Editing a Nanobody Against a PadR-Family Regulator

The target is a protein from Terriglobia that contains a PadR transcription regulator N-terminal domain, and the sequence used may cover only that domain. The binding site combines its N-terminal loop with helical surfaces from the middle and later parts of the chain.

Target sequence: MTDPLKPADFHILLALLDHERHGYEIMKEVERESRNTVRLEVGTLYRILARLLDDSLLQEAGGDGRRRNYRLTAMGRRVVKAEAARLAGVVDRLRARKLLPHAEA

Starting nanobody: EVQLLESGGGLVQPGGSLRLSCAASGRISDFYVMAWFRQAPGKERELVSEIDFLGEINYADSVKGRFTISRDNSKNTLYLQMNSLKPEDTAVYYCNAIIQERGRTHNYWGQGTLVTVSS

A model of the two together, with the target as the first chain:
């Protein structure tokens, strides 16, 4: 059975889908996207970024040597897309079982 | 360690058909994404089609309606049925697999199989 992406990994990759970002921006975007259910300490963030770089899901994107920007690789985009499909399937099953909240009238 | 071995390439006339196979040394039902890429001489490798572990499929626009990706989990084999072949489809075709395991993402490539479409 394949492993899903870890929530932190997914949110980091998603934060870079359309933007190059440095670490602080990634941290803030992950908090926003996850509605604060994923909050990363700086040390944890950079350990994850190093792993995602090593796995070729991200690459460093230019910069002047003081701040590293990160960007999603083509491989990273394929991985985000596959995880999005997995999550969509979960949502569809929840909808079919009437477990999703309804908007209040 | 996963090994991918492509077969089924060859010389075919325009309008013809070929079926490519990619035999995997691991269980492909555990693969996060599998794909076919191709590389024509002097060009960059490009995505042709991919299928994820849920069976969601994508095709490059240039092959939609002509190519069909599929897999057989019991044989651990990925297929690409190529119909209505054009000279522009001439390339080395590569099997690709992405595996998510123990917090790591691994990317594997086959060695490629040559498809030549020529009269």
């Amino acid at each position: 059975m394949t492993d899903p992406l870890k929530p932190a990994d997914f949110h980091i990759l998603l934060a870079l889908l359309d933007h190059e970002r440095h670490g602080y921006e990634i941290m803030k975007e992950v908090e926003r996207e996850s509605r604060n259910t994923v909050r990363l300490e700086v040390g944890t963030l950079y350990r994850i970024l190093a792993r995602l770089l090593d796995d070729s899901l991200l690459q460093e994107a230019g910069g002047d040597g003081r701040r590293r920007n990160y960007r999603l690789t083509a491989m990273g985009r394929r991985v985000v897309k596959a995880e999005a499909a997995r999550l969509a399937g979960v949502v569809d099953r929840l909808r079919a079982r009437k477990l999703l909240p309804h908007a209040e009238a | 360690e996963v090994q991918l071995l492509e077969s089924g390439g060859g010389l075919v006339q325009p309008g013809g058909s070929l079926r490519l196979s990619c035999a995997a040394s691991g269980r492909i039902s555990d693969f996060y994404v599998m794909a076919w890429f191709r590389q024509a001489p002097g060009k960059e490798r490009e995505l042709v089609s991919e299928i994820d572990f849920l069976g969601e499929i994508n095709y490059a626009d240039s092959v939609k309606g002509r190519f069909t990706i599929s897999r057989d989990n019991s044989k651990n084999t990925l297929y690409l049925q190529m119909n209505s072949l054009k000279p522009e489809d001439t390339a080395v075709y590569y099997c690709n697999a992405i595996i998510q395991e123990r917090g790591r993402t691994h990317n594997y490539w086959g060695q490629g199989t040559l498809v030549t479409v020529s009269s």

All structures and binding effects here are predicted by computation, with no input from experiments. Residues are numbered sequentially along each chain, not by an antibody scheme. Each round makes one edit to the running best, initially the starting nanobody, and is compared with it.

Round 1. N107Q, in CDR3, ranks better and becomes the running best. Both asparagine and glutamine rest against the target's Met75, while the binder's Thr105 loses its own contact with that methionine. The longer amide may fit the surface more comfortably, but no new contact at this stage explains the gain.

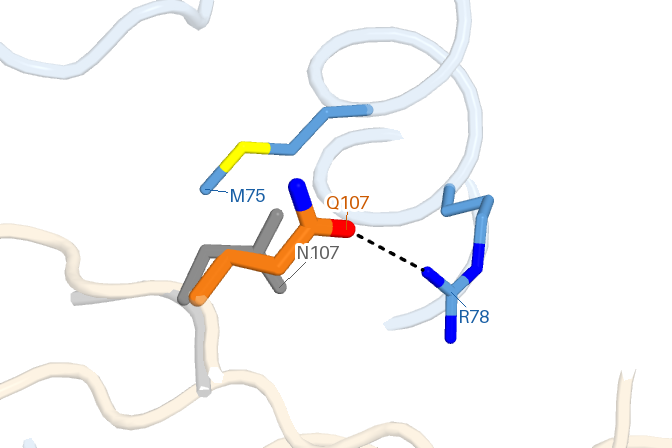
N107Q beside the target's Met75 and Arg78, with the old side chain gray, the new one orange and target residues blue. Here and below, any dashes link polar atoms that lie close in one sampled model; some don't hold up in repeat predictions, and the text doesn't count them.

Round 2. A35V, in CDR1, ranks worse and is dropped. Like alanine, valine only grazes the target's Arg78, but that arginine loses its salt bridge to the binder's Glu50, its hydrogen bond to Asn96 and its packing with Ile98. Glu50 pairs with the target's Lys81 instead. The added bulk probably unsettles the pocket around Arg78.

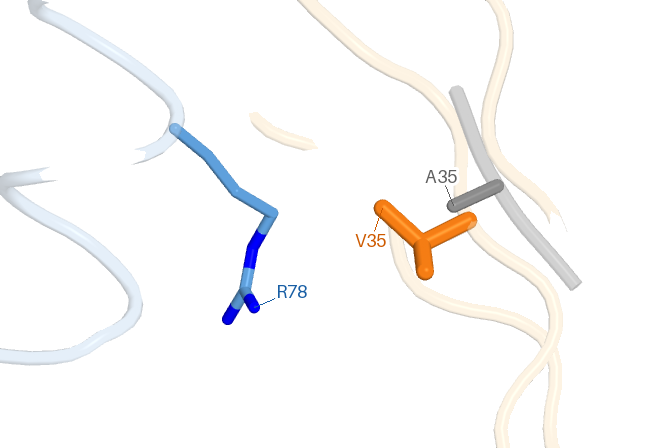
A35V next to the target's Arg78.

Round 3. Y32S, in CDR1, leaves the ranking about the same and is not kept. Tyrosine lies against the target's Thr2, Val79 and Ala82 and hydrogen-bonds to Glu83, whereas serine retains only the Thr2 contact. The lost interactions apparently contribute less than their extent suggests.

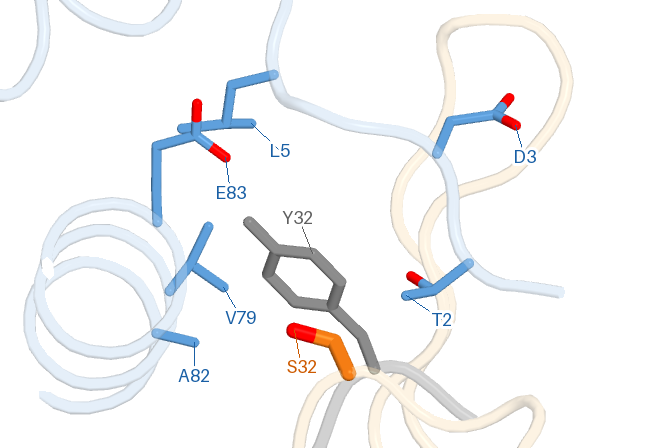
Y32S with the target's Thr2, Val79, Ala82 and Glu83.

Round 4. R104Y, in CDR3, is expected to reduce affinity sharply and is discarded. Arginine leans on the target's Arg51 and forms salt bridges with Asp54 and Asp55. With tyrosine, the complex can no longer be modelled reliably, which suggests that this acidic patch needs a positively charged partner.

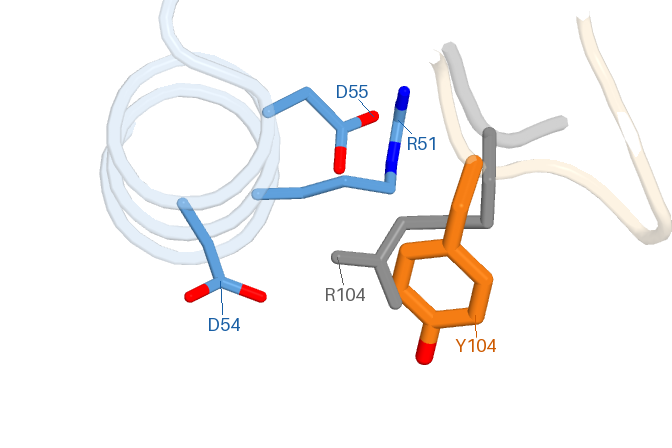
R104Y, overlaid on the earlier design's pose, near the target's Arg51, Asp54 and Asp55.

Round 5. N58I, in CDR2, ranks about level with the running best, which stays. A hydrogen bond to the target's Lys81 gives way to nonpolar contact with the same residue, and the binder's Glu50 gains packing against Arg78. Lysine offers both a charged tip and a hydrocarbon stem, so the exchange may be roughly even.

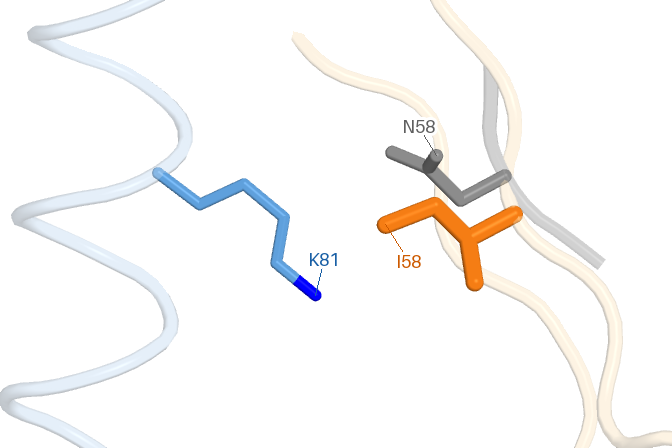
N58I beside the target's Lys81.

Round 6. E50K, in CDR2, ranks far worse and is rejected. Glutamate forms a salt bridge with the target's Arg78, and the lysine variant yields no dependable binding pose. Reversing the charge likely turns attraction into repulsion at a surface that carries both Arg78 and Lys81.

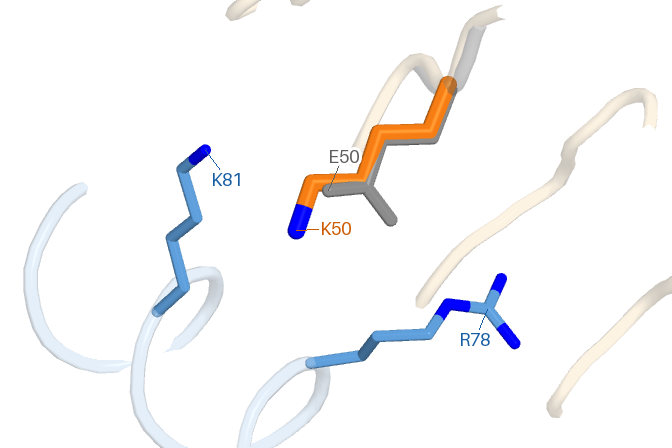
E50K, overlaid on the earlier design's pose, with the target's Arg78 and Lys81.

Round 7. A35H is expected to reduce affinity greatly, so alanine stays. Histidine makes fuller contact with the target's Arg78, but the binder's Asn96 and Ile98 lose their hold on that arginine, and Asp30 loses packing against the target's Met1. As with valine, a larger side chain here seems to disrupt more useful interactions than it supplies.

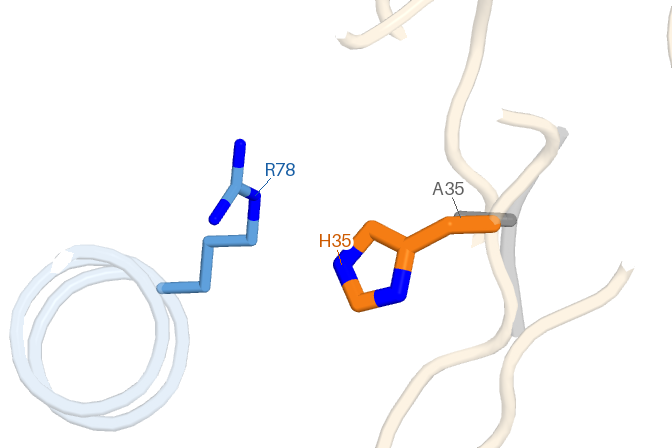
A35H next to the target's Arg78.

Round 8. R102S, in CDR3, makes little difference to the ranking and is not adopted. Either residue hydrogen-bonds to the target's Asp3 through its own backbone. That bond needs no particular side chain, which may be why the arginine is dispensable.

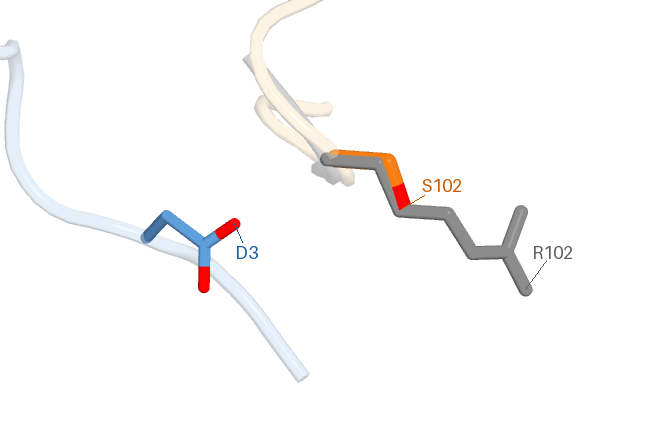
R102S near the target's Asp3.

Round 9. T105S, in CDR3, ranks far worse and is set aside. Serine preserves the backbone hydrogen bond to the target's Asp55 and the packing against Asp55 and Leu57, so the contacts do not account for the loss. Threonine's extra methyl group might fill space or steady the loop's shape.

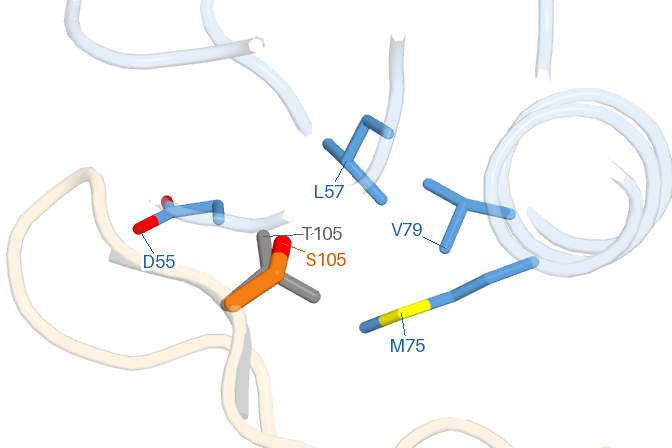
T105S among the target's Asp55, Leu57, Met75 and Val79.

Round 10. R102H leaves predicted affinity essentially unchanged, and the running best stands. The backbone hydrogen bond to the target's Asp3 survives again. Arginine, serine and histidine differ widely in size and charge, so this position appears to work mainly through its backbone.

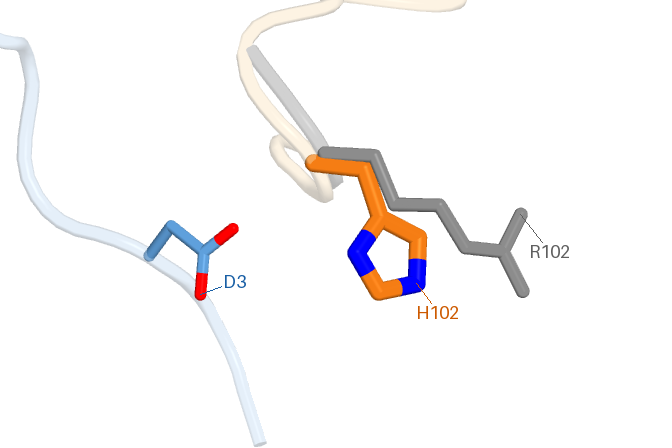
R102H near the target's Asp3.

Round 11. Q100V, in CDR3, ranks worse and is not carried forward. Valine keeps glutamine's backbone hydrogen bonds to the target's Thr2 and Asp3, still rests against Asp3, and adds contact with Leu5. The contacts leave the decline unexplained, though a short, branched, nonpolar side chain may suit this loop poorly.

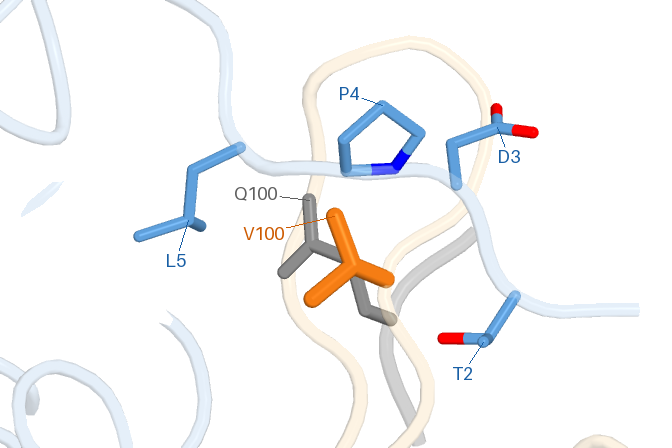
Q100V against the target's Thr2, Asp3, Pro4 and Leu5.

Round 12. For G103Y, in CDR3, the ranking is far worse, and glycine is retained. Its backbone hydrogen-bonds to the target's Arg51, whereas the tyrosine variant cannot be placed on the target with confidence. The loop may need glycine's unusual backbone freedom, or may simply lack room for a ring.

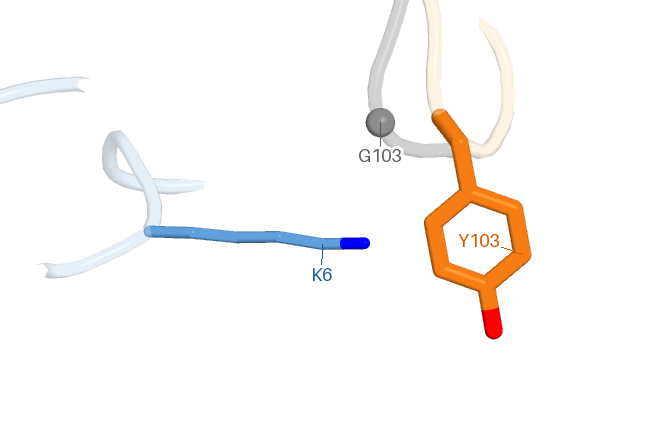
G103Y, overlaid on the earlier design's pose, near the target's Lys6.

Round 13. Q100N is expected to reduce affinity and is dropped. Asparagine keeps the backbone hydrogen bonds to the target's Thr2 and Asp3, and its side chain now bonds to the backbone of Asp3 and Pro4, but the packing against Asp3 disappears. The new bonds may not make up for shortening the side chain.

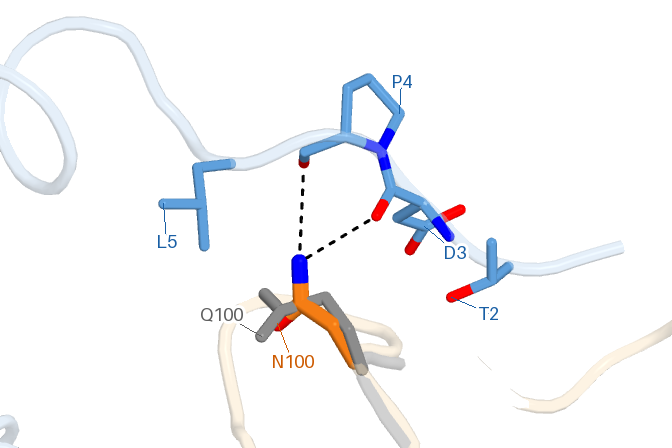
Q100N against the target's Thr2, Asp3, Pro4 and Leu5.

Round 14. D52F, in CDR2, is expected to enhance affinity and joins N107Q in the running best. Aspartate only brushes the target's Ala82 and Ala85, while phenylalanine settles against both and against Lys81. Small alanines leave an open nonpolar patch on the helix, which plausibly favors a ring over a carboxylate. The gain comes even though the binder's Tyr32 loses contact with Thr2, and its Ile98 with Met75.

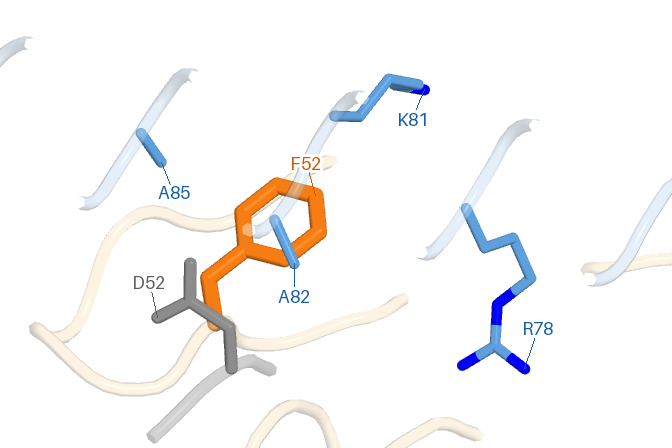
D52F with the target's Arg78, Lys81, Ala82 and Ala85.

Round 15. M34L, in CDR1, ranks about the same and is left out. Methionine makes only glancing contact with the target's Arg78, and leucine has no persistent target contact. This conservative swap probably has little at the interface to disturb.

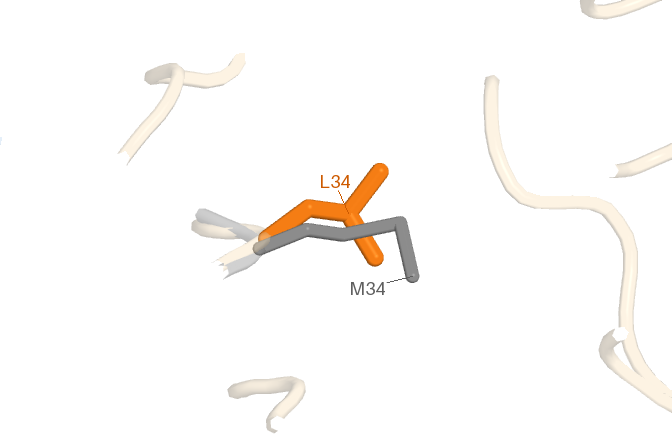
M34L, with no target residue close enough to be drawn.

Round 16. N58A has no clear effect on the ranking, so asparagine remains. In the current running best, the binder's Asn58 merely skims the target's Lys81, and alanine does likewise. Together with the isoleucine result, this points to a tolerant position at the edge of the interface.

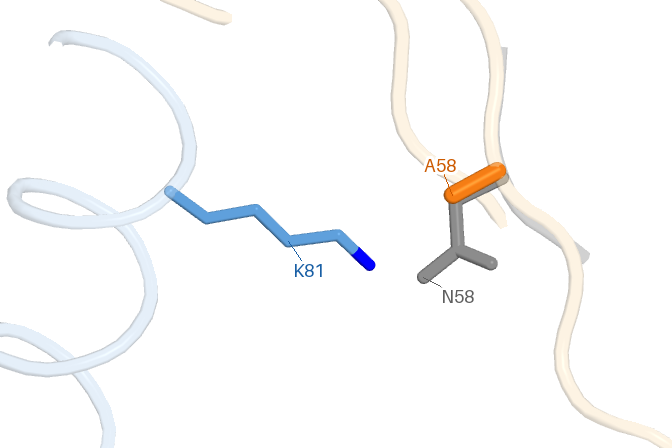
N58A beside the target's Lys81.

Round 17. Q100R ranks better and is carried forward with N107Q and D52F. Glutamine's backbone-to-backbone bond with the target's Asp3 is lost, but the arginine side chain hydrogen-bonds to the backbone of Asp3 and Pro4 and lies along Asp3 and Leu5. The binder's Gly103 also gains a backbone bond to Asp3, and its Tyr32 regains contact with Thr2. Valine reaches Leu5 and asparagine makes similar hydrogen bonds, yet neither helps. Arginine may succeed by doing both at once, perhaps aided by its positive charge near Asp3.

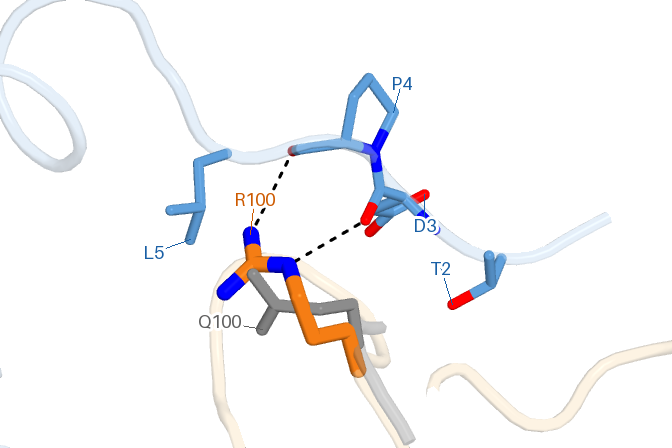
Q100R against the target's Thr2, Asp3, Pro4 and Leu5.

Round 18. R100P is expected to reduce affinity severely, and arginine stays. Proline touches the target's Asp3 but gives up the hydrogen bonds and the Leu5 contact. The binder's Asp30 gains a hydrogen bond and packing with Thr2, but comes close to the like-charged Asp3. Its Tyr32 loses hydrogen bonding to Glu83, and its Glu56 loses contact with Ala85. Proline is rigid and cannot donate a hydrogen bond, so it probably both weakens the local grip and shifts the wider interface.

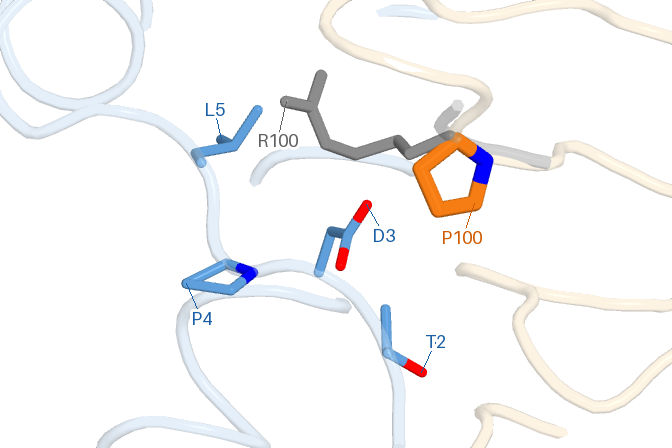
R100P against the target's Thr2, Asp3, Pro4 and Leu5.

Round 19. L54N, in CDR2, ranks about even and is not taken up. Leucine rests against the target's Arg86, whereas asparagine contacts Ala85 and hydrogen-bonds to its backbone. One modest interaction seems to replace another of similar value.

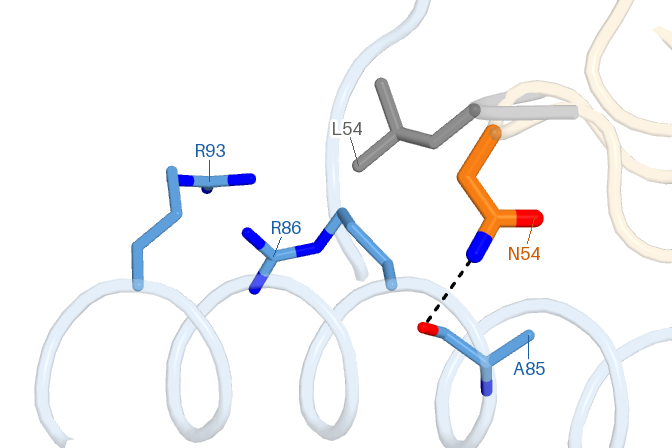
L54N near the target's Ala85, Arg86 and Arg93.

The best design overall carries D52F + Q100R + N107Q and ranks far better than the starting nanobody. Its interface is predicted with confidence, and in this model the binder's Gln107 also hydrogen-bonds to the target's Arg78.

Final nanobody: EVQLLESGGGLVQPGGSLRLSCAASGRISDFYVMAWFRQAPGKERELVSEIFFLGEINYADSVKGRFTISRDNSKNTLYLQMNSLKPEDTAVYYCNAIIRERGRTHQYWGQGTLVTVSS

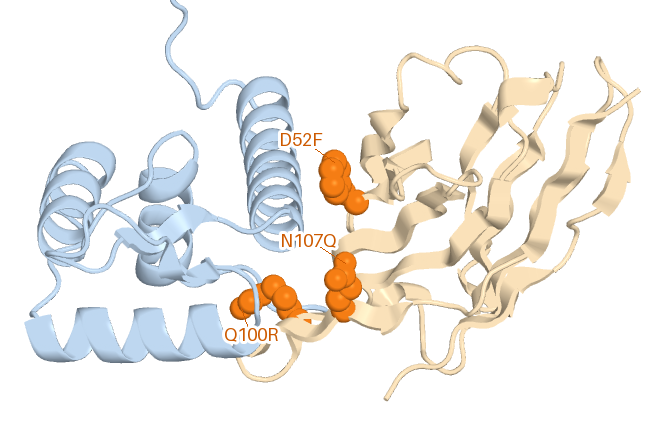
The whole final complex, with the target pale blue, the binder pale orange and side chains that differ from the start shown as orange spheres.

The predictions favor a binder that complements the target's charges. The target's Arg78 is best served by an acidic residue at binder position 50, supported by Phe37, Asn96 and Ile98, with a small alanine at 35 leaving room. The target's Asp54 and Asp55 favor arginine at binder position 104, flanked by glycine at 103 and threonine at 105.

Predicted gains come from an aromatic ring at binder position 52 over the target's Ala82 and Ala85, arginine at 100 along the target's N-terminal loop, and glutamine at 107 beside the target's Met75. Binder positions 32, 34, 54, 58 and 102 tolerate the replacements tried. The models argue against bulk at 35 or 103, a positive charge at 50, loss of the charge at 104, serine at 105, and short side chains or proline at 100.